Designing a minibinder against phosphocarrier protein HPr

The target was phosphocarrier protein HPr from Planctomycetota, possibly a single domain of it.

Target sequence: MPVYHATRIVVVRHADGLHARPAEMVARQAMQYKSRVELVRDQRRIDARSILNILTLGAECGVQLIVEAEGDDADAAVEAIARLIESEFTTEAPSHEQRPCGDGG

Starting binder sequence: PREYKSLKEFGEGLVRALREGDEEKKEEIMERLVKEYSEPEQRKEDLKSIKKAIREDPELFIKQMQ

The predicted pose of the binder on its target:
Amino acid sequence: MPVYHATRIVVVRHADGLHARPAEMVARQAMQYKSRVELVRDQRRIDARSILNILTLGAECGVQLIVEAEGDDADAAVEAIARLIESEFTTEAPSHEQRPCGDGG
Amino acid sequence: PREYKSLKEFGEGLVRALREGDEEKKEEIMERLVKEYSEPEQRKEDLKSIKKAIREDPELFIKQMQ
Repeated sequence: MPVYHATRIVVVRHADGLHARPAEMVARQAMQYKSRVELVRDQRRIDARSILNILTLGAECGVQLIVEAEGDDADAAVEAIARLIESEFTTEAPSHEQRPCGDGG
Repeated sequence: PREYKSLKEFGEGLVRALREGDEEKKEEIMERLVKEYSEPEQRKEDLKSIKKAIREDPELFIKQMQ
């Protein structure tokens, strides 16, 4: 079994969706893994290492995506990308303006 | 030197080009986008993806650039 395949369903949590900054964060995270990571929405499949491709998804808050990876570290890659997408994409204490759209309610 | 320092500025340029019906400017902006943000080997594929996104739902793509 020389190549691993992993997949995970995620929901975008950021109120503004996978816009410029979250897209950059996802792309940079995906570059840290050897596996080819793709994001899938409906009929569209894109390379997670490409900021522009991520933006073409139009993944607004609440959109469901599939994270797929193939390679030696596929499981770790999928987990890292999925956790990032499910996060609020904030690395700072949020102000009163920044609320995640998905709070579980 | 870069005329567009951020994806937001590219989005604003696209809004103007679409509003004015300036197809030449729209194509120029898309080519600049991939030149700035895509690896050389991905530019053709990324340009194709952007053109499709703008053709299908330009407002959504522009919103994501902000």

All structures and outcomes here were computed, and none has been tested by experiment.

Variant 1. L7V, D46E, S49T and Q64N together were predicted to make binding much weaker than in the baseline, the best design so far and here the starting binder. Originally, L7 lay against target A20 and L55, D46 and S49 hydrogen-bonded to target N53, and Q64 rested on target H19, L55 and G58. The substitutions were conservative, yet the variant had no reliable placement, and none could be blamed individually.

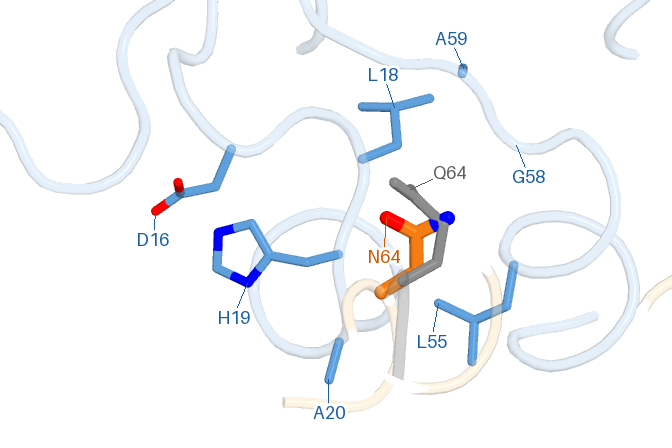
Q64N near target H19, A20, L55 and G58, with the old side chain gray, the new one orange and target residues blue. Each close-up shows one of several predicted models, with close polar atoms joined by dashes; some don't hold up in repeat predictions, and the text doesn't count them.

Variant 2. For E3V, the predicted outcome was essentially no change in affinity. Neither glutamate nor valine at this position in binder helix 1 made lasting contact with the target, which probably explains why the lost charge mattered little.

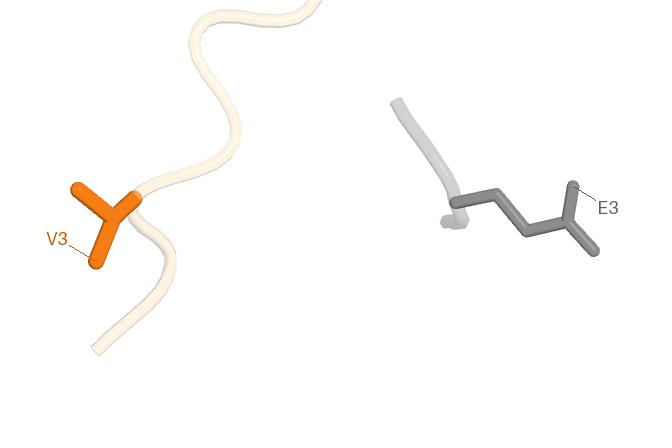
E3V, with the old binder laid onto the new pose and no target residue close enough to draw.

Variant 3. Q66N: about the same predicted binding. The binder's terminal glutamine only grazed target H19, and the shorter asparagine grazed H19 and A20. Such marginal contacts apparently contributed little.

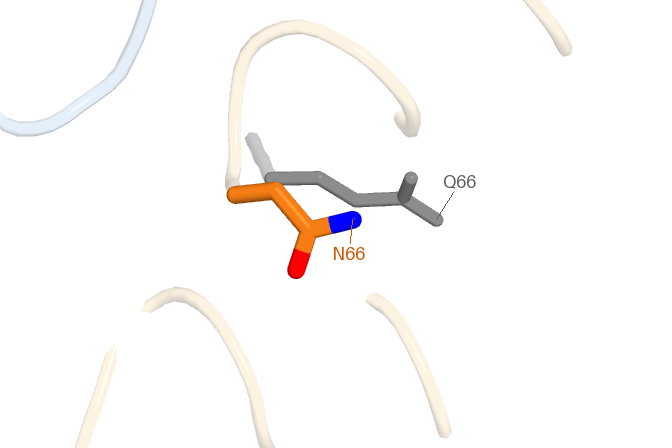
Q66N, with no target residue near enough to show.

Variant 4. L33Y was predicted to make binding much weaker. L33, in binder helix 2, had packed against target L52, as had binder V34, Y37 and I50. With tyrosine, no dependable pose emerged. A larger ring bearing a hydroxyl probably fitted poorly into this hydrophobic cluster.

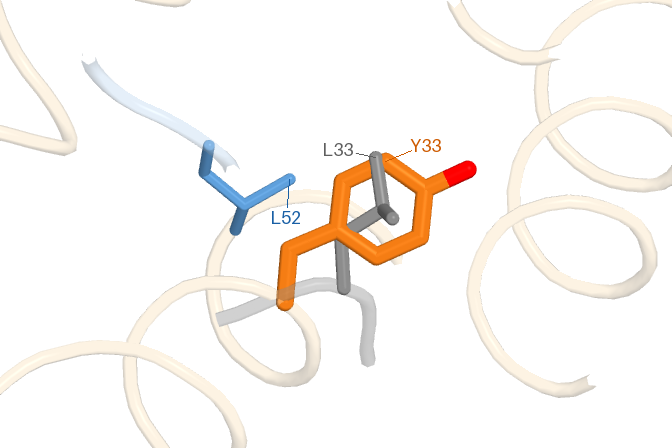
L33Y beside target L52.

Variant 5. For Q64M, the predicted outcome was a gain of affinity. In binder helix 4, methionine kept glutamine's packing against target H19, L55 and G58 and also reached target E60. The backbone-to-backbone hydrogen bond with target A20 remained. A flexible, nonpolar side chain plausibly suited this site better than an amide, which is costly to strip of water. This variant became the baseline.

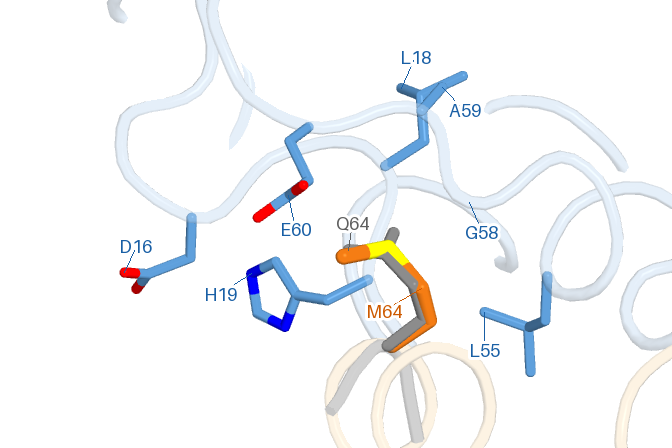
Q64M among target H19, L55, G58 and E60.

Variant 6. V34L, Y37T, S49Y and M64I: a far worse binder, by prediction. The binder docked differently. Its positions 34 and 37 left target L52, with L34 brushing target A20 and T37 meeting L55. Binder Y49 hydrogen-bonded to target E24 instead of N53, and I64 moved to target E24, A27, M31 and I51. The new contacts apparently did not make up for those lost.

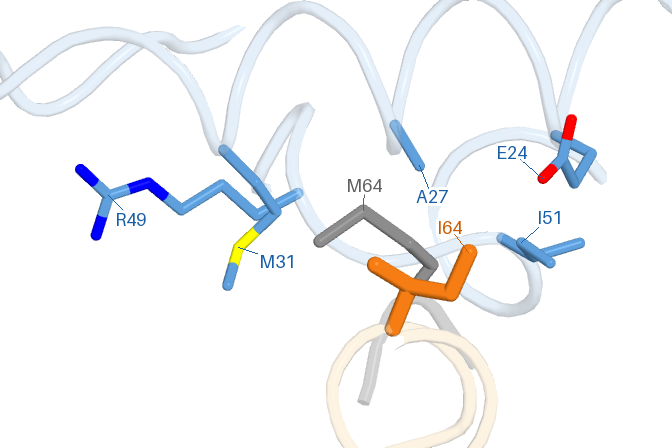
M64I near target E24, A27, M31 and I51, with the old binder laid onto the new pose.

Variant 7. L33R, E39Q, A53S and M64Y were expected to make binding much weaker. No trustworthy pose was found. Binder E39 had lain clear of the target, but the other changes put charge where L33 had met target L52, a hydroxyl where A53 had met target T56, and a rigid ring in place of M64. Any of these could have disrupted packing.

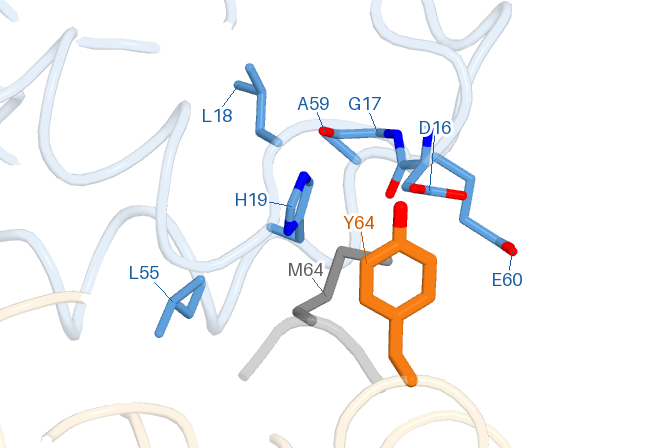
M64Y near target H19, L55 and E60, with the variant laid onto the earlier design's pose.

Variant 8. For R2K, L18Y, K25L and K35R, the predicted outcome was a loss of affinity. None of these binder positions touched the target consistently, before or after, so the contacts did not explain the loss. An effect on the binder's own fold was one possibility.

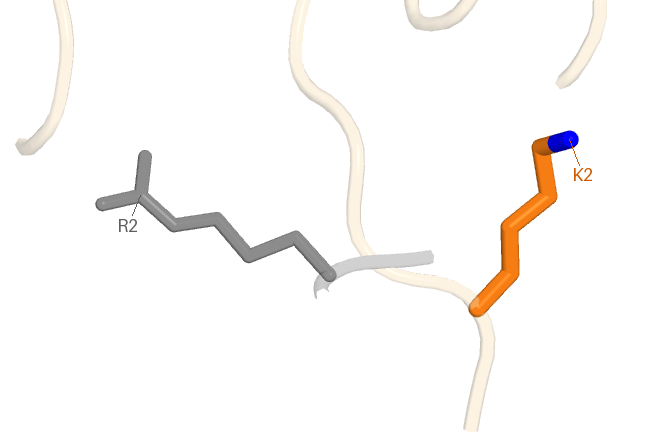
R2K, with the old binder laid onto the new pose and no target residue within drawing range.

Variant 9. S49A: no appreciable change in predicted binding. Serine in binder helix 3 had hydrogen-bonded to target N53, whereas alanine only brushed N53 and T56. That bond therefore seemed dispensable, perhaps because water could replace it or because alanine favors a helix.

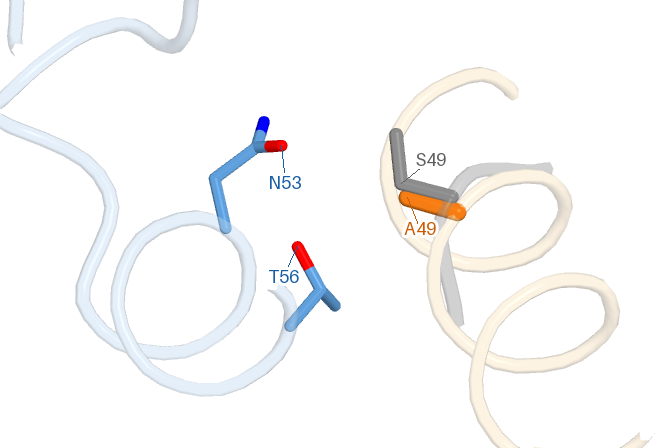
S49A beside target N53 and T56.

Variant 10. V34F, A53Y, L60N and M64V were predicted to make binding far weaker. The binder lost any well-defined placement. Large rings had replaced small side chains facing target L52 and T56, while polar asparagine and short valine had replaced those covering target G58 and E60. Crowding and lost coverage were both plausible, but could not be separated.

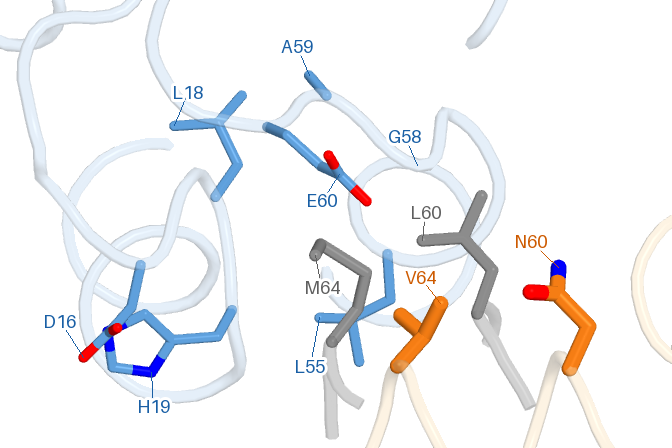
M64V and L60N near target H19, L55, G58 and E60.

Variant 11. For L7F, L33W, Y37L and Q66Y, the predicted outcome was a large loss of affinity. In the baseline, binder L7 met target A20 and L55, L33 and Y37 flanked target L52, and Q66 skimmed target H19. The variant's pose was uncertain. The new side chains were all largely hydrophobic, suggesting that shape mattered as well as hydrophobicity.

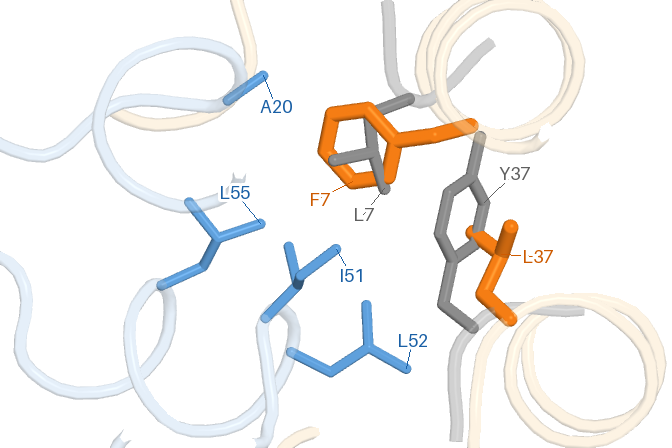
L7F and Y37L near target A20, I51, L52 and L55, with the variant laid onto the earlier design's pose.

Variant 12. E3V, M30L, S49K and I50V: a better binder, as modelled. Binder positions 3 and 30 still made no persistent target contact. K49 hydrogen-bonded to target N53 as serine had, and V50 merely grazed target T56 where isoleucine had packed against L52. Hydrogen bonds from binder Q42 to target D47 and binder D46 to target S50 disappeared. The contacts thus did not explain the gain, and no single change could be credited, although E3V had been neutral alone. All four were carried into the new baseline.

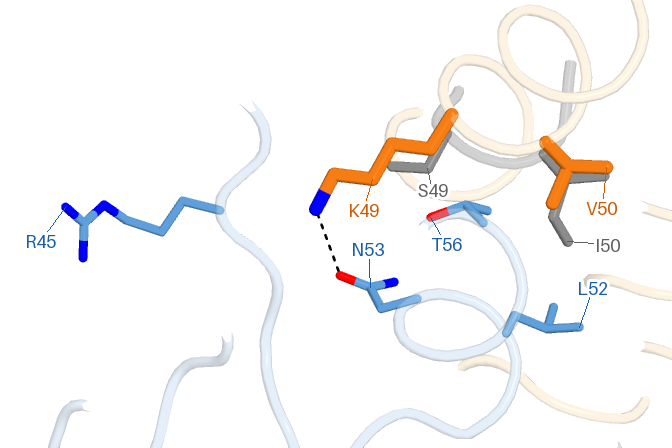
S49K and I50V near target R45, L52, N53 and T56.

Variant 13. Y4R, K49A, V50Y and E56D were predicted to make binding much weaker. No credible pose remained. Binder Y4 had made no regular target contact, and alanine at 49 had been tolerated in an earlier background. Suspicion fell more on bulky Y50 near target T56, or on D56 being too short to keep the salt bridge to target R44, but neither was tested alone.

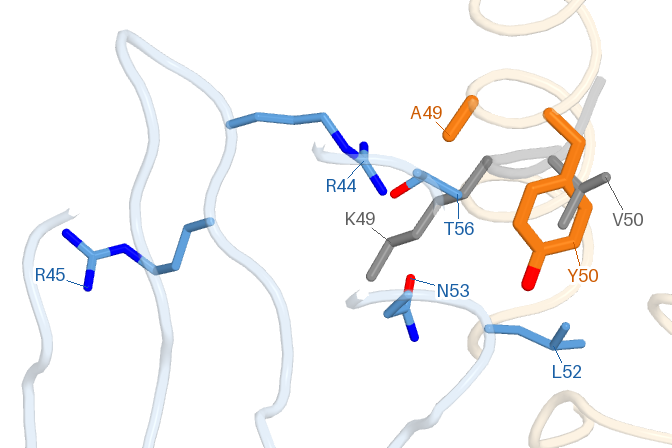
K49A and V50Y near target R44, R45, L52, N53 and T56.

Variant 14. For L7R, the predicted outcome was a large loss of affinity. Leucine in binder helix 1 had packed against target A20 and L55, while arginine retained only A20. A long, charged side chain was probably a poor partner for this nonpolar patch.

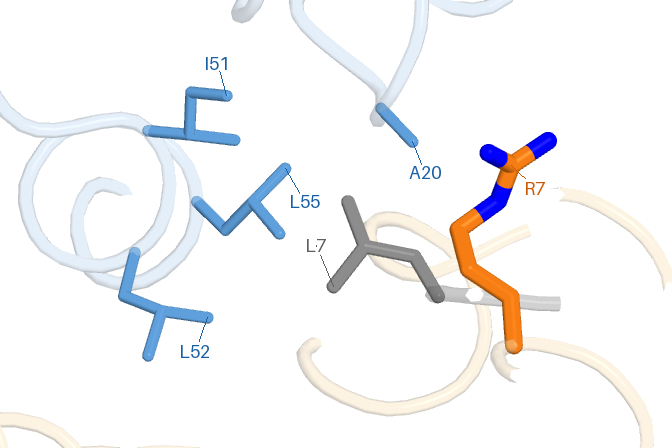
L7R near target A20, I51, L52 and L55.

Variant 15. V34N: a much worse binder, by prediction. Valine had sat against target L52, which the similarly sized but polar asparagine scarcely reached. Binder K49 gained a hydrogen bond to the backbone of target R45, and binder V50 now packed against L52, but neither apparently compensated for losing a nonpolar side chain at 34.

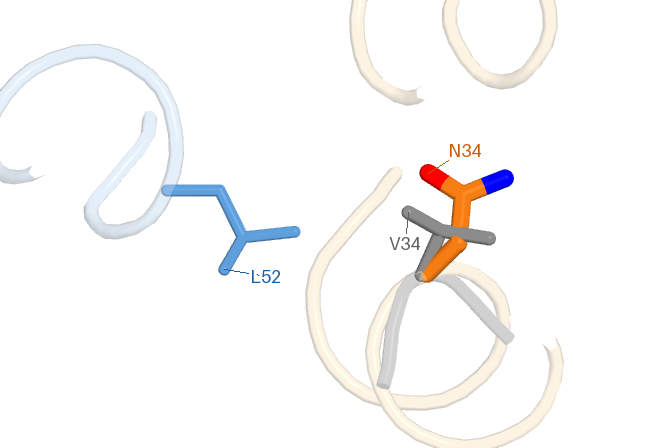
V34N beside target L52.

Variant 16. M65Y was expected to make binding far weaker. Methionine in binder helix 4 had only brushed target A20 and L55, yet tyrosine left the complex without a reliable pose. So light a contact did not explain the loss; the ring may have crowded the interface or the binder's own helices.

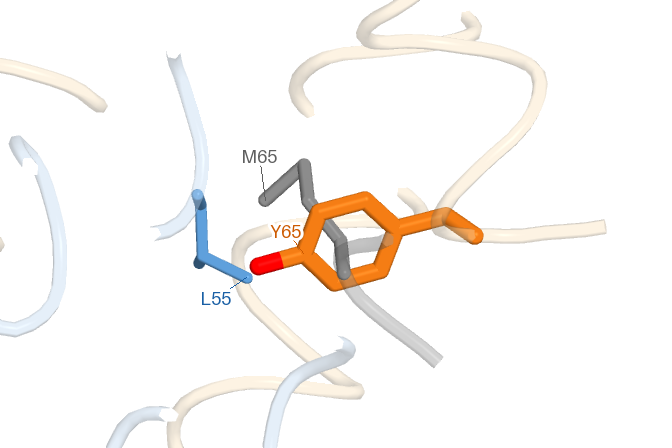
M65Y beside target L55.

Variant 17. For Y37F, K49N, F61L and K63R, the predicted outcome was a loss of affinity. Each binder position kept its target partners: F37 with L52, N49 with N53, L61 with L55 and T56, and R63 in a salt bridge with E60. The hydrogen bonds from binder Q42 and D46 to target D47 and S50 even returned. The contacts gave no clear cause, though the smaller L61 may have covered its patch less fully.

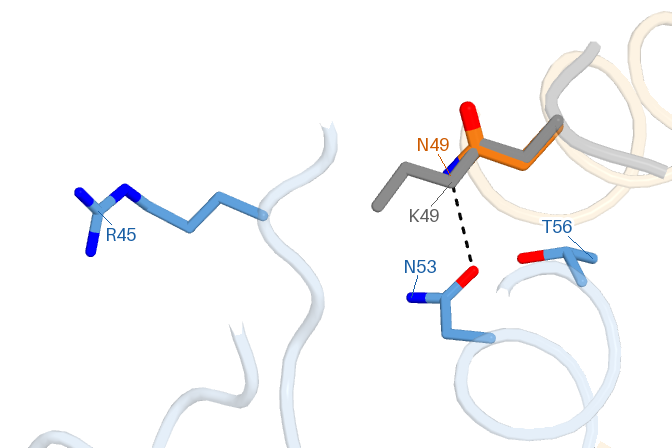
K49N near target R45, N53 and T56.

Variant 18. L7F: a worse binder, as modelled, though less severely so than with arginine. Phenylalanine kept leucine's contacts with target A20 and L55 and added I51. An extra contact thus brought no benefit, perhaps because the ring fitted the available space less well.

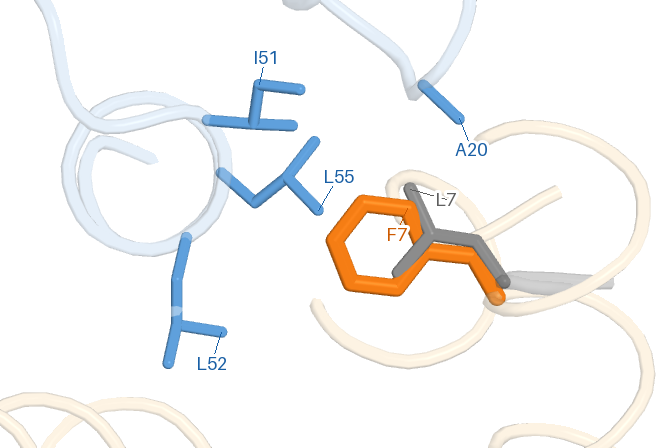
L7F near target A20, I51, L52 and L55.

Variant 19. S38T, E56P, F61M and M65F were predicted to make binding much weaker. Binder T38 skimmed target L52 as serine had. Proline, which tends to break helices, removed binder E56's salt bridge to target R44. Binder M61 only grazed target L55 and G58, where phenylalanine had packed against L55 and T56. Although binder F65 settled against target L52 and L55, binder M64 lost L55 and K63 lost its salt bridge to target E60. These losses probably outweighed the new packing.

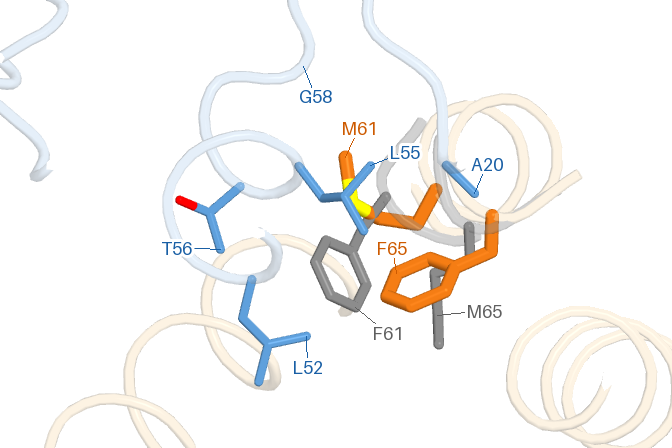
F61M and M65F near target A20, L52, L55, T56 and G58.

The best design overall was variant 12, carrying Q64M together with E3V, M30L, S49K and I50V. It was predicted to bind far better than the starting binder, and its interface was modelled with confidence.

Final binder sequence: PRVYKSLKEFGEGLVRALREGDEEKKEEILERLVKEYSEPEQRKEDLKKVKKAIREDPELFIKMMQ

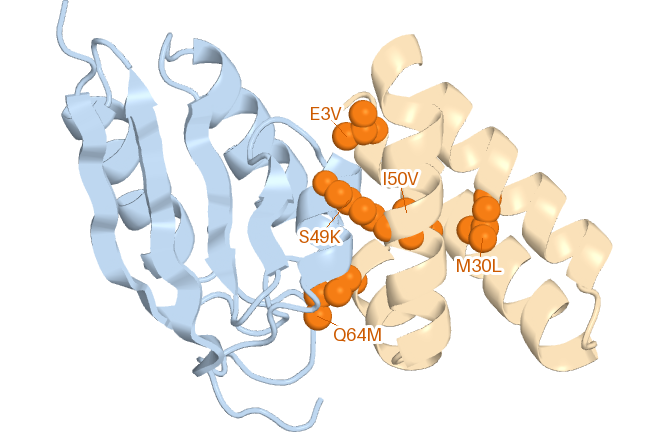
The final complex, with the target pale blue, the binder pale orange and side chains that differ from the start as orange spheres.

The predictions favored a close-fitting, largely nonpolar surface over target L52, L55 and T56. Binder L33, V34 and Y37 surrounded L52, L7 covered A20 and L55, and F61 and A53 met T56. Single changes supported leucine at 7 and 33, valine at 34, and methionine at 65. They also favored methionine over glutamine at 64, which lay against target H19, L55, G58 and E60, with binder L60 sharing the last two.

Among polar contacts, the best design kept an acidic side chain at binder 56 for target R44, a basic one at 63 for target E60, and hydrogen bonds from binder D46 and K49 to target N53. Their individual worth was less certain: only position 49 was changed alone, and its serine hydrogen bond appeared expendable.

The predictions argued against charge at binder position 7, a polar amide at 34, and aromatic rings at 7, 33 or 65. Overall, they favored side chains matched in size and chemistry to the target's hydrophobic patch over simply adding contacts.